User: The target is a bacterial DUF4783 domain-containing protein, and the binder is an 89-residue minibinder.

Target: MASFTVQSDVSEIVNALKSANAESVSGYFDSYIDLTLPGKEEVKNIGKNQAGIALRTFFNDAGIHGFDLTSQREAGTTMYMAGKLNGKNRGYNITLLLRNKDGHHQIISVRIN

Starting design: SLTAEDVRRQVEQLHRIAAKSSSISDESKAFIISWAERKLLELARDGGDADRFLESFLKVLMREVNMDDFPLFDALFDSTRSLLARKSQ

In silico complex, binder last:
């Protein structure tokens, strides 16, 4: 029987964001994702490794040190998560779109602004 | 099953929801609603995967809605998901 441990994956992503662990977050990326970082145009279908590097660079440059989850919605295999990242000089809104496939959540889109 | 009349009523509901917010432009509101109307009419006409529609709708909302206005985002999404759940068939 397949186990849908939604809380486990979601809890790990939330914990990774709270600790500003971009590597752990990027571990949940699909092979290609859509990524929007503050002040930049959306990059469609960026590869997982390049997206992870870009996210880590942003976390470091912005001094990200915390995260507060503010909304979570799920319909079918699609999940939306939104919250606020706490940076050194300002906060940032972050939105993630995930696909749940057989109990595995993969991030398919990240928007930070 | 989803009908053209269901879509018309949903468009009216989306207008009522969007009217409560001043966080995004009238142009963004119109774009979101016209996009949703077109896609819901396609879904009503051709059938299809409501989950794929909802994924696309989330992406449209992510682009058009100010992320500080989560109540607007959630209301637009939840209203439409509820319609599709009631009309799933």

How does the binder sit?

Expert: Its helices 3 and 4 and the loop between them lie across the target's strands. The binder's Leu58, Met62 and Phe73 cover a patch around the target's Tyr80, Thr95 and Leu97, with salt bridges on either side. All structures and outcomes here are computed, so they are plausible estimates rather than measurements.

User: Does asparagine in place of the binder's Asp68 help or hurt?

Expert: Neither, by prediction. This loop residue hydrogen-bonds to the target's Asn93 in both forms, so its charge seems dispensable. The starting design remains the incumbent, the best so far, on which each new mutant is built.

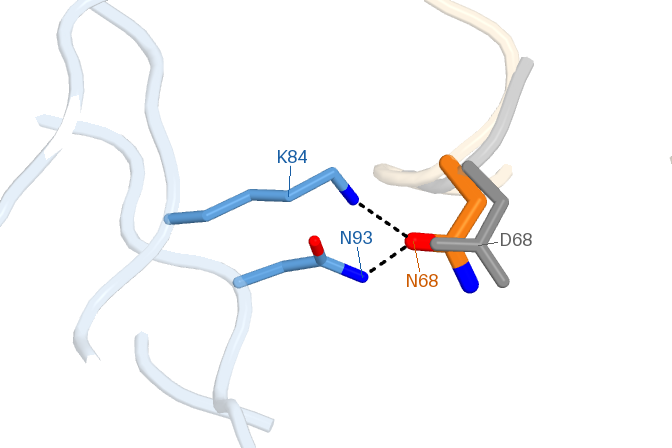
Asparagine (orange) in place of Asp68 (gray), with the target's Lys84 and Asn93 (blue). Each close-up shows one of several predicted models, with close polar atoms joined by dashes; the discussion ignores those that don't recur across predictions.

User: Assess whether glutamine in place of Met67 damages binding.

Expert: It doesn't; predicted binding improves. Methionine in this loop rests against the target's Asn93 and Thr95. Glutamine keeps those contacts and hydrogen-bonds to Thr95 and the backbone of the target's Arg111. An amide probably suits this polar spot better, although the binder's Asp68 loses its bond to Asn93. This mutant becomes the incumbent.

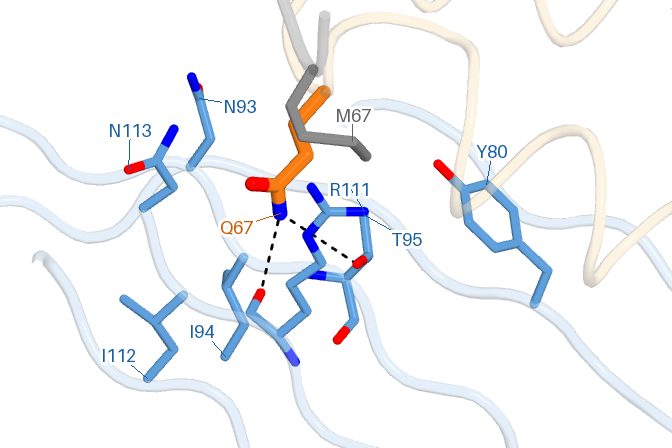
Glutamine in place of Met67, with the target's Asn93, Thr95 and Arg111.

User: With tyrosine in place of Glu55 and methionine in place of Lys59, would the binder hold on more firmly?

Expert: No, far less firmly, the predictions say. In the incumbent, these helix 3 residues touch the target's Thr78 and Leu97, respectively. The mutant cannot be placed reliably, so its contacts offer no explanation, and neither edit is kept.

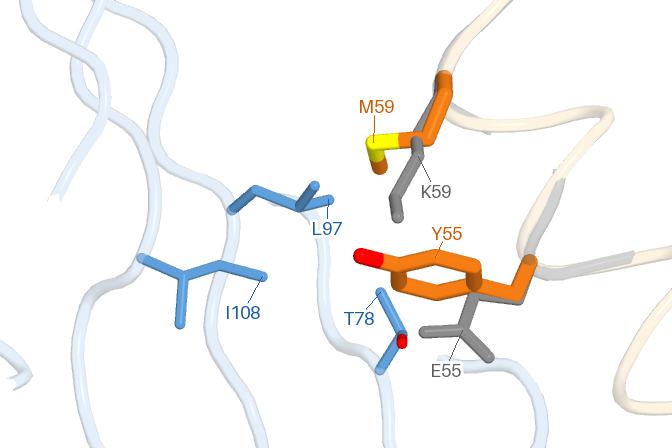
Tyrosine in place of Glu55 and methionine in place of Lys59, overlaid on the incumbent's pose by the target's Thr78, Leu97 and Ile108.

User: Is tyrosine in place of Leu58 deleterious to binding?

Expert: No; it is predicted to be highly advantageous. Leucine on helix 3 meets the target's Thr78 and Tyr80, and tyrosine also reaches Leu97, plausibly covering this largely nonpolar patch more fully. The binder's Asp51 gains a hydrogen bond to the target's Thr77, while Gln67 lets go of the target's Arg111. The edit carries forward.

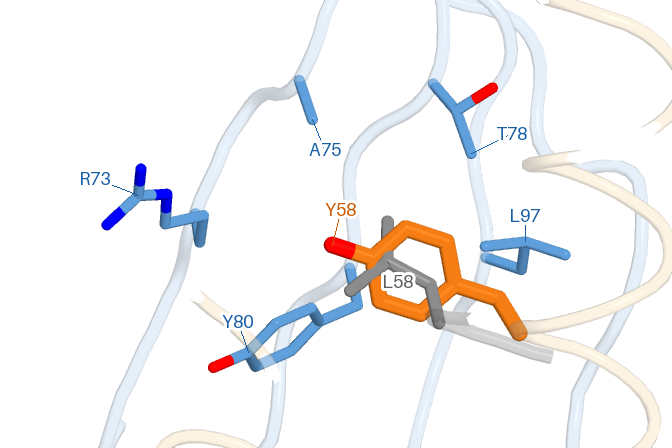
Tyrosine in place of Leu58, with the target's Thr78, Tyr80 and Leu97.

User: Is the interaction likely to be reinforced by tryptophan in place of Gln67 and glutamine in place of Pro71?

Expert: No, it is predicted to be undermined. Tryptophan lies against the target's Thr70, Ser71 and Ala82, giving up hydrogen bonds to Thr95 and the Ile94 backbone. Position 71, on helix 4, only grazes the target's Tyr80 either way. The lost bonds may be the cause, but the edits are not separated. Both are dropped.

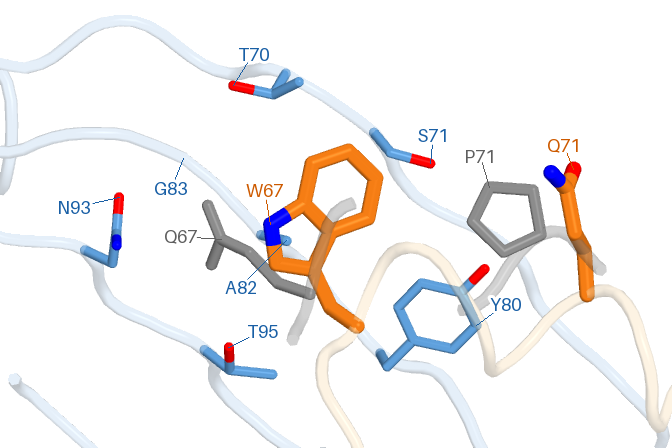
Tryptophan in place of Gln67 and glutamine in place of Pro71, with the target's Thr70, Tyr80, Ala82 and Thr95.

User: Does arginine in place of Phe31 help or hurt?

Expert: Neither, as modelled. This helix 2 position makes no lasting contact with the target with either side chain, and the incumbent stays.

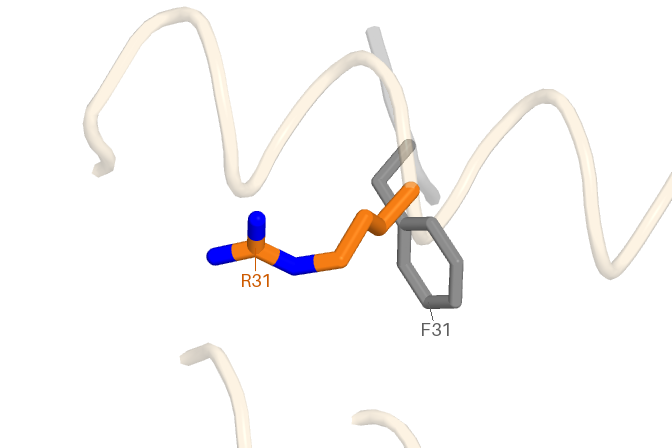
Arginine in place of Phe31, with no target residue near enough to show.

User: Assess whether histidine in place of Lys39 damages binding.

Expert: It doesn't; computed binding is stable. This position is also on helix 2, and neither residue engages the target consistently. Lysine is retained.

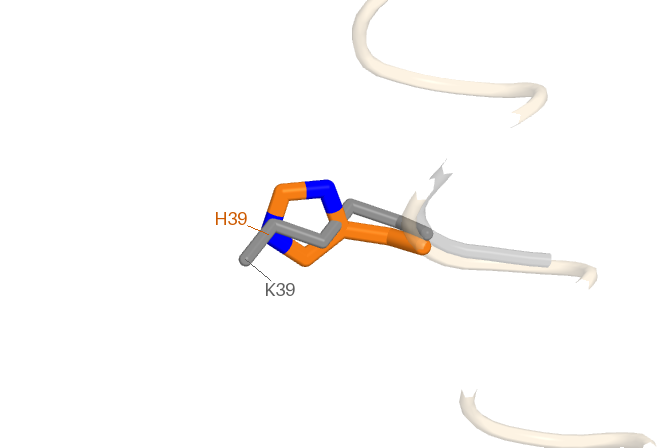
Histidine in place of Lys39, with no target residue within drawing range.

User: Would valine in place of Phe70 give a firmer hold?

Expert: No, a far weaker one is predicted. The phenylalanine on helix 4 sits against the target's Tyr80 and Thr95. The smaller valine may leave a gap in this incumbent, though the mutant has no dependable pose to confirm that. The incumbent stands.

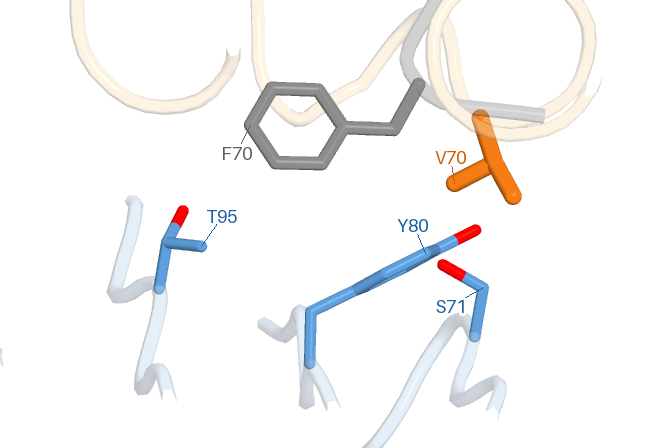
Valine in place of Phe70, overlaid on the incumbent's pose by the target's Ser71, Tyr80 and Thr95.

User: Is tryptophan in place of Arg63 deleterious?

Expert: Yes, severely so in the predictions. Arginine on helix 3 forms a salt bridge with the target's Glu42, close to the target's positive Lys44 and Arg111. A bulky ring may fit poorly among these charges, but the mutant's placement is too uncertain to tell. It is set aside.

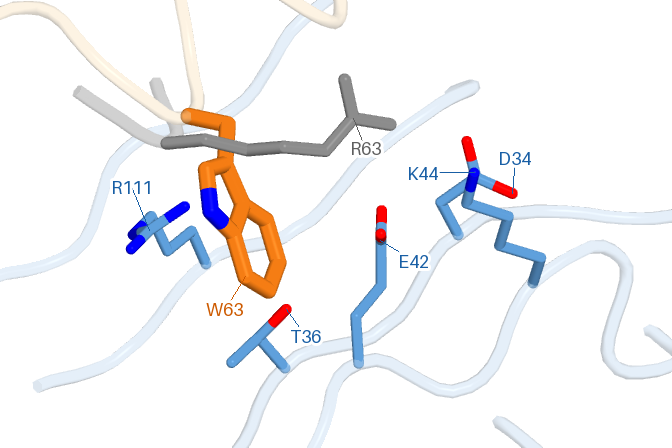
Tryptophan in place of Arg63, with the target's Asp34, Glu42, Lys44 and Arg111.

User: Are serine in place of Arg63 and methionine in place of Gln67 likely to reinforce the interaction?

Expert: No, they are expected to undermine it greatly. Serine loses the salt bridge to the target's Glu42. Methionine still touches the target's Ala82 and Asn93 but lacks glutamine's hydrogen bonds. That echoes the earlier preference for glutamine, though either edit could contribute. Neither is kept.

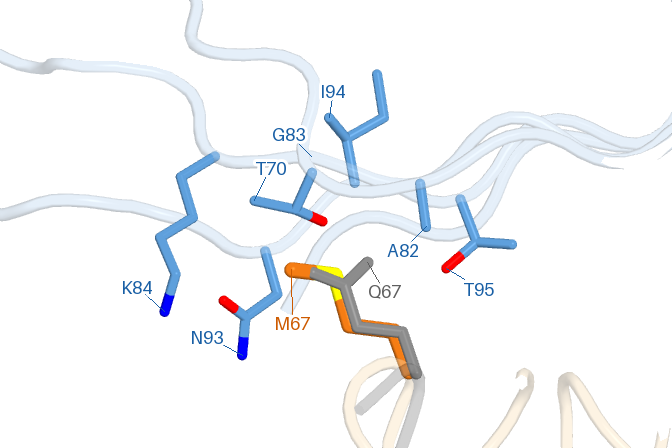
Methionine in place of Gln67, with the target's Ala82, Asn93, Ile94 and Thr95.

User: Does tyrosine in place of Glu55, on its own, help or hurt?

Expert: It hurts predicted binding. Tyrosine keeps contact with the target's Thr78 and Ile108 and adds Leu97, but forfeits the salt bridge to Arg99. The binder's Arg63 also loses its bridge to the target's Glu42. Extra packing apparently does not repay the lost charge pairing, so glutamate stays.

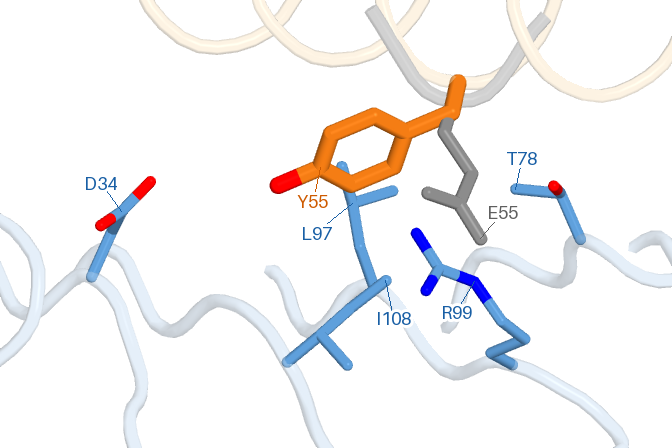
Tyrosine in place of Glu55, with the target's Thr78, Leu97, Arg99 and Ile108.

User: Assess whether valine in place of Tyr58, together with valine in place of Phe70, damages binding.

Expert: It doesn't; modelled binding improves. Val58 retains the target's Tyr80 and Leu97 but leaves Thr78, and Val70 meets the target's Thr70 instead of Tyr80 and Thr95. The binder's Leu54 now packs against Thr78, its Glu55 gains a backbone hydrogen bond there, and its Arg63 pairs with the target's Asp34.

Valine at 70 alone is strongly unfavorable beside Tyr58, so its effect depends on position 58. Perhaps shrinking both lets the helices settle differently. This mutant is the new incumbent.

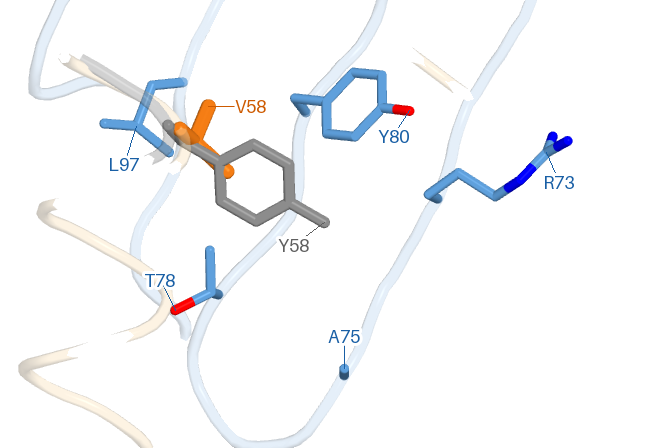
Valine in place of Tyr58, with the target's Thr78, Tyr80 and Leu97.

User: With leucine in place of Arg63 and lysine in place of Arg81, would the binder hold on more firmly?

Expert: No, about as firmly as before, by prediction. Leucine gives up salt bridges to the target's Asp34 and Glu42, but also removes a positive charge near Lys44 and Arg111. On helix 4, lysine preserves arginine's contacts with the target's Ala75 and Glu74 backbone. The incumbent is unchanged.

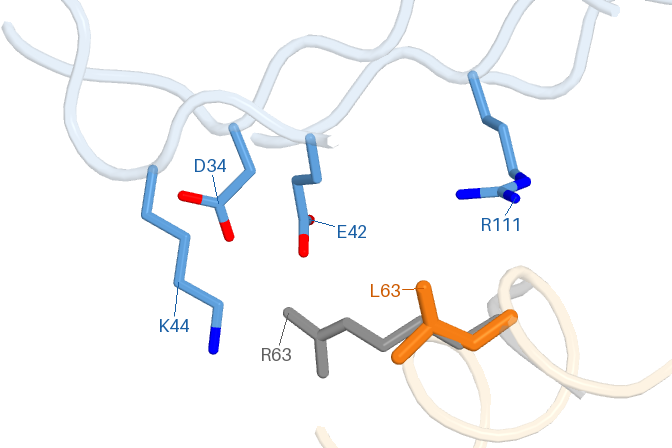
Leucine in place of Arg63, with the target's Asp34, Glu42, Lys44 and Arg111.

User: Are serine in place of Gln67 and glutamate in place of Asp74 deleterious?

Expert: Yes, the computed loss is large. Serine hydrogen-bonds to the target's Asn113 instead of Thr95 and the Arg111 backbone. Glutamate on helix 4 keeps the links to the target's Ser71 and Arg73 but loses the hydrogen bond to Tyr80. Side-chain length may matter at both positions, and neither edit can be blamed alone. Both are discarded.

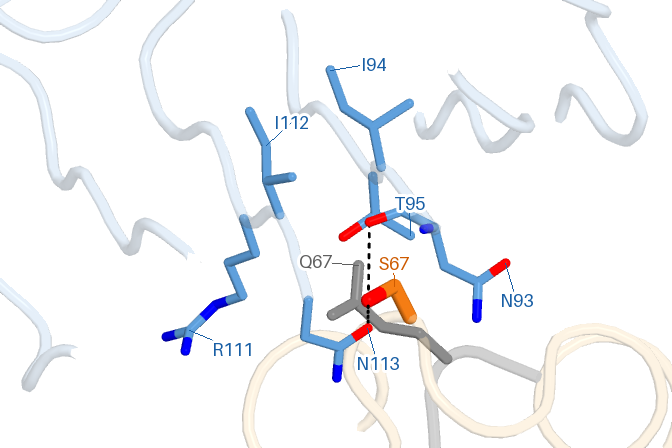
Serine in place of Gln67, with the target's Thr95, Arg111 and Asn113.

User: Is the interaction likely to be reinforced by alanine in place of Arg63?

Expert: No, it is expected to stay as it is. Alanine merely brushes the target's Arg111 and forms no salt bridges. Arginine's attraction to the target's Asp34 and Glu42 may be roughly cancelled by the nearby positive charges. The incumbent remains.

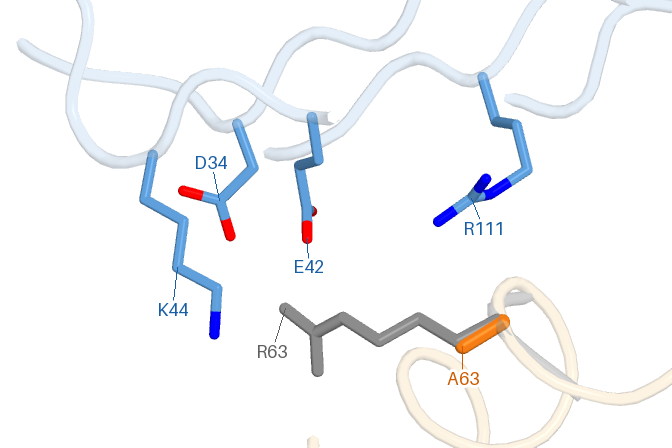
Alanine in place of Arg63, with the target's Asp34, Glu42, Lys44 and Arg111.

User: Does threonine in place of Asp68 help or hurt?

Expert: Neither, in the predictions. Aspartate here has a salt bridge to the target's Lys84 and a hydrogen bond to Asn93, whereas threonine hardly reaches Asn93. Those loop contacts seem to add little, and the edit is not adopted.

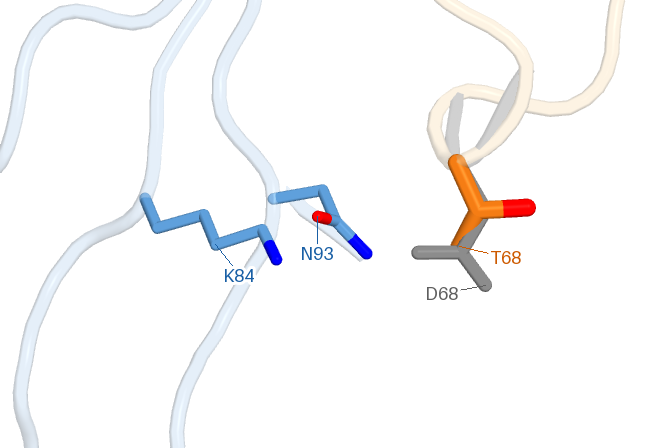
Threonine in place of Asp68, with the target's Lys84 and Asn93.

User: Assess whether tryptophan in place of Arg63, with isoleucine in place of Phe77, damages binding.

Expert: It does; predicted binding suffers badly. In the incumbent, Arg63 makes its salt bridges and Phe77, on helix 4, lies over the target's Arg73, Ala75 and Tyr80. No trustworthy arrangement emerges for the mutant. Since tryptophan alone is very costly in an earlier incumbent, isoleucine's share is unknown. Neither edit is kept.

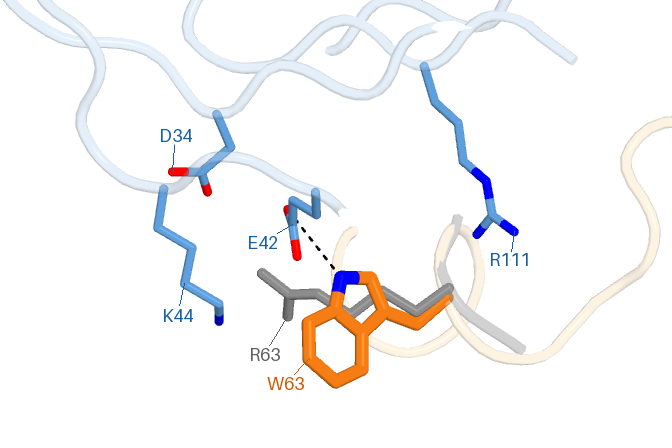
Tryptophan in place of Arg63, with the target's Asp34, Glu42, Lys44 and Arg111.

User: Would asparagine in place of Arg63 give a firmer hold?

Expert: No, the modelled hold is about the same. Asparagine trades the salt bridges and nearby like charges for a hydrogen bond to the target's Arg111, apparently an even exchange. Arginine stays.

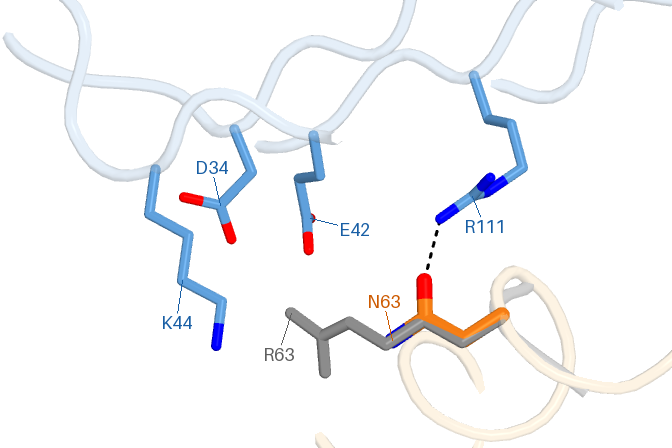
Asparagine in place of Arg63, with the target's Asp34, Glu42, Lys44 and Arg111.

User: Which design ranks highest overall?

Expert: The one with glutamine in place of Met67 and valine in place of both Leu58 and Phe70. Its predicted binding is far better than the starting design's, and its interface is modelled with confidence.

Final design: SLTAEDVRRQVEQLHRIAAKSSSISDESKAFIISWAERKLLELARDGGDADRFLESFVKVLMREVNQDDVPLFDALFDSTRSLLARKSQ

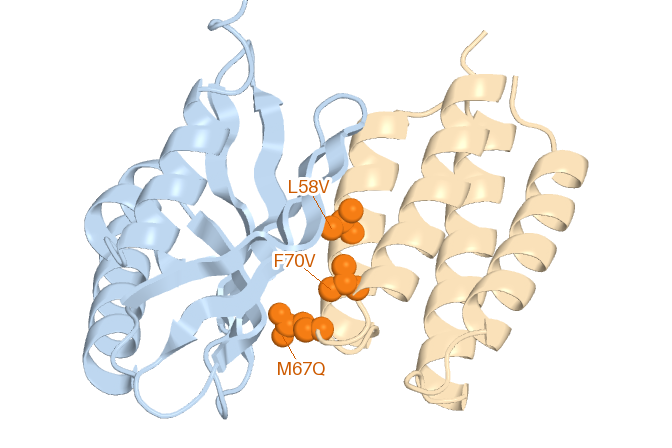
The final complex, with the target pale blue, the binder pale orange and the side chains that differ from the start as orange spheres.

User: What does this target want from a binder?

Expert: The predictions favor nonpolar cover over the target's Tyr80, Thr95 and Leu97, supplied by the binder's Val58, Met62, Phe73 and Phe77, though the last three are never varied alone. Binder positions 58 and 70 are best judged together: two valines rank highest, tyrosine with phenylalanine comes next, and tyrosine with valine fares very poorly.

Around that core, they favor glutamine at 67, hydrogen-bonding to the target's Thr95 and strand backbone, and glutamate at 55, facing the target's Arg99. The binder's Lys59 pairs with the target's Asp34, and its Asp74 and Asp78 with the target's Arg73, but no mutant isolates their worth.

Binder position 68 tolerates asparagine or threonine, and in the final design position 63 accepts alanine or asparagine, so a modelled salt bridge is not always needed. The predictions argue against tryptophan at 63 and tyrosine at 55, and every mutant that gives up Gln67 ranks lower.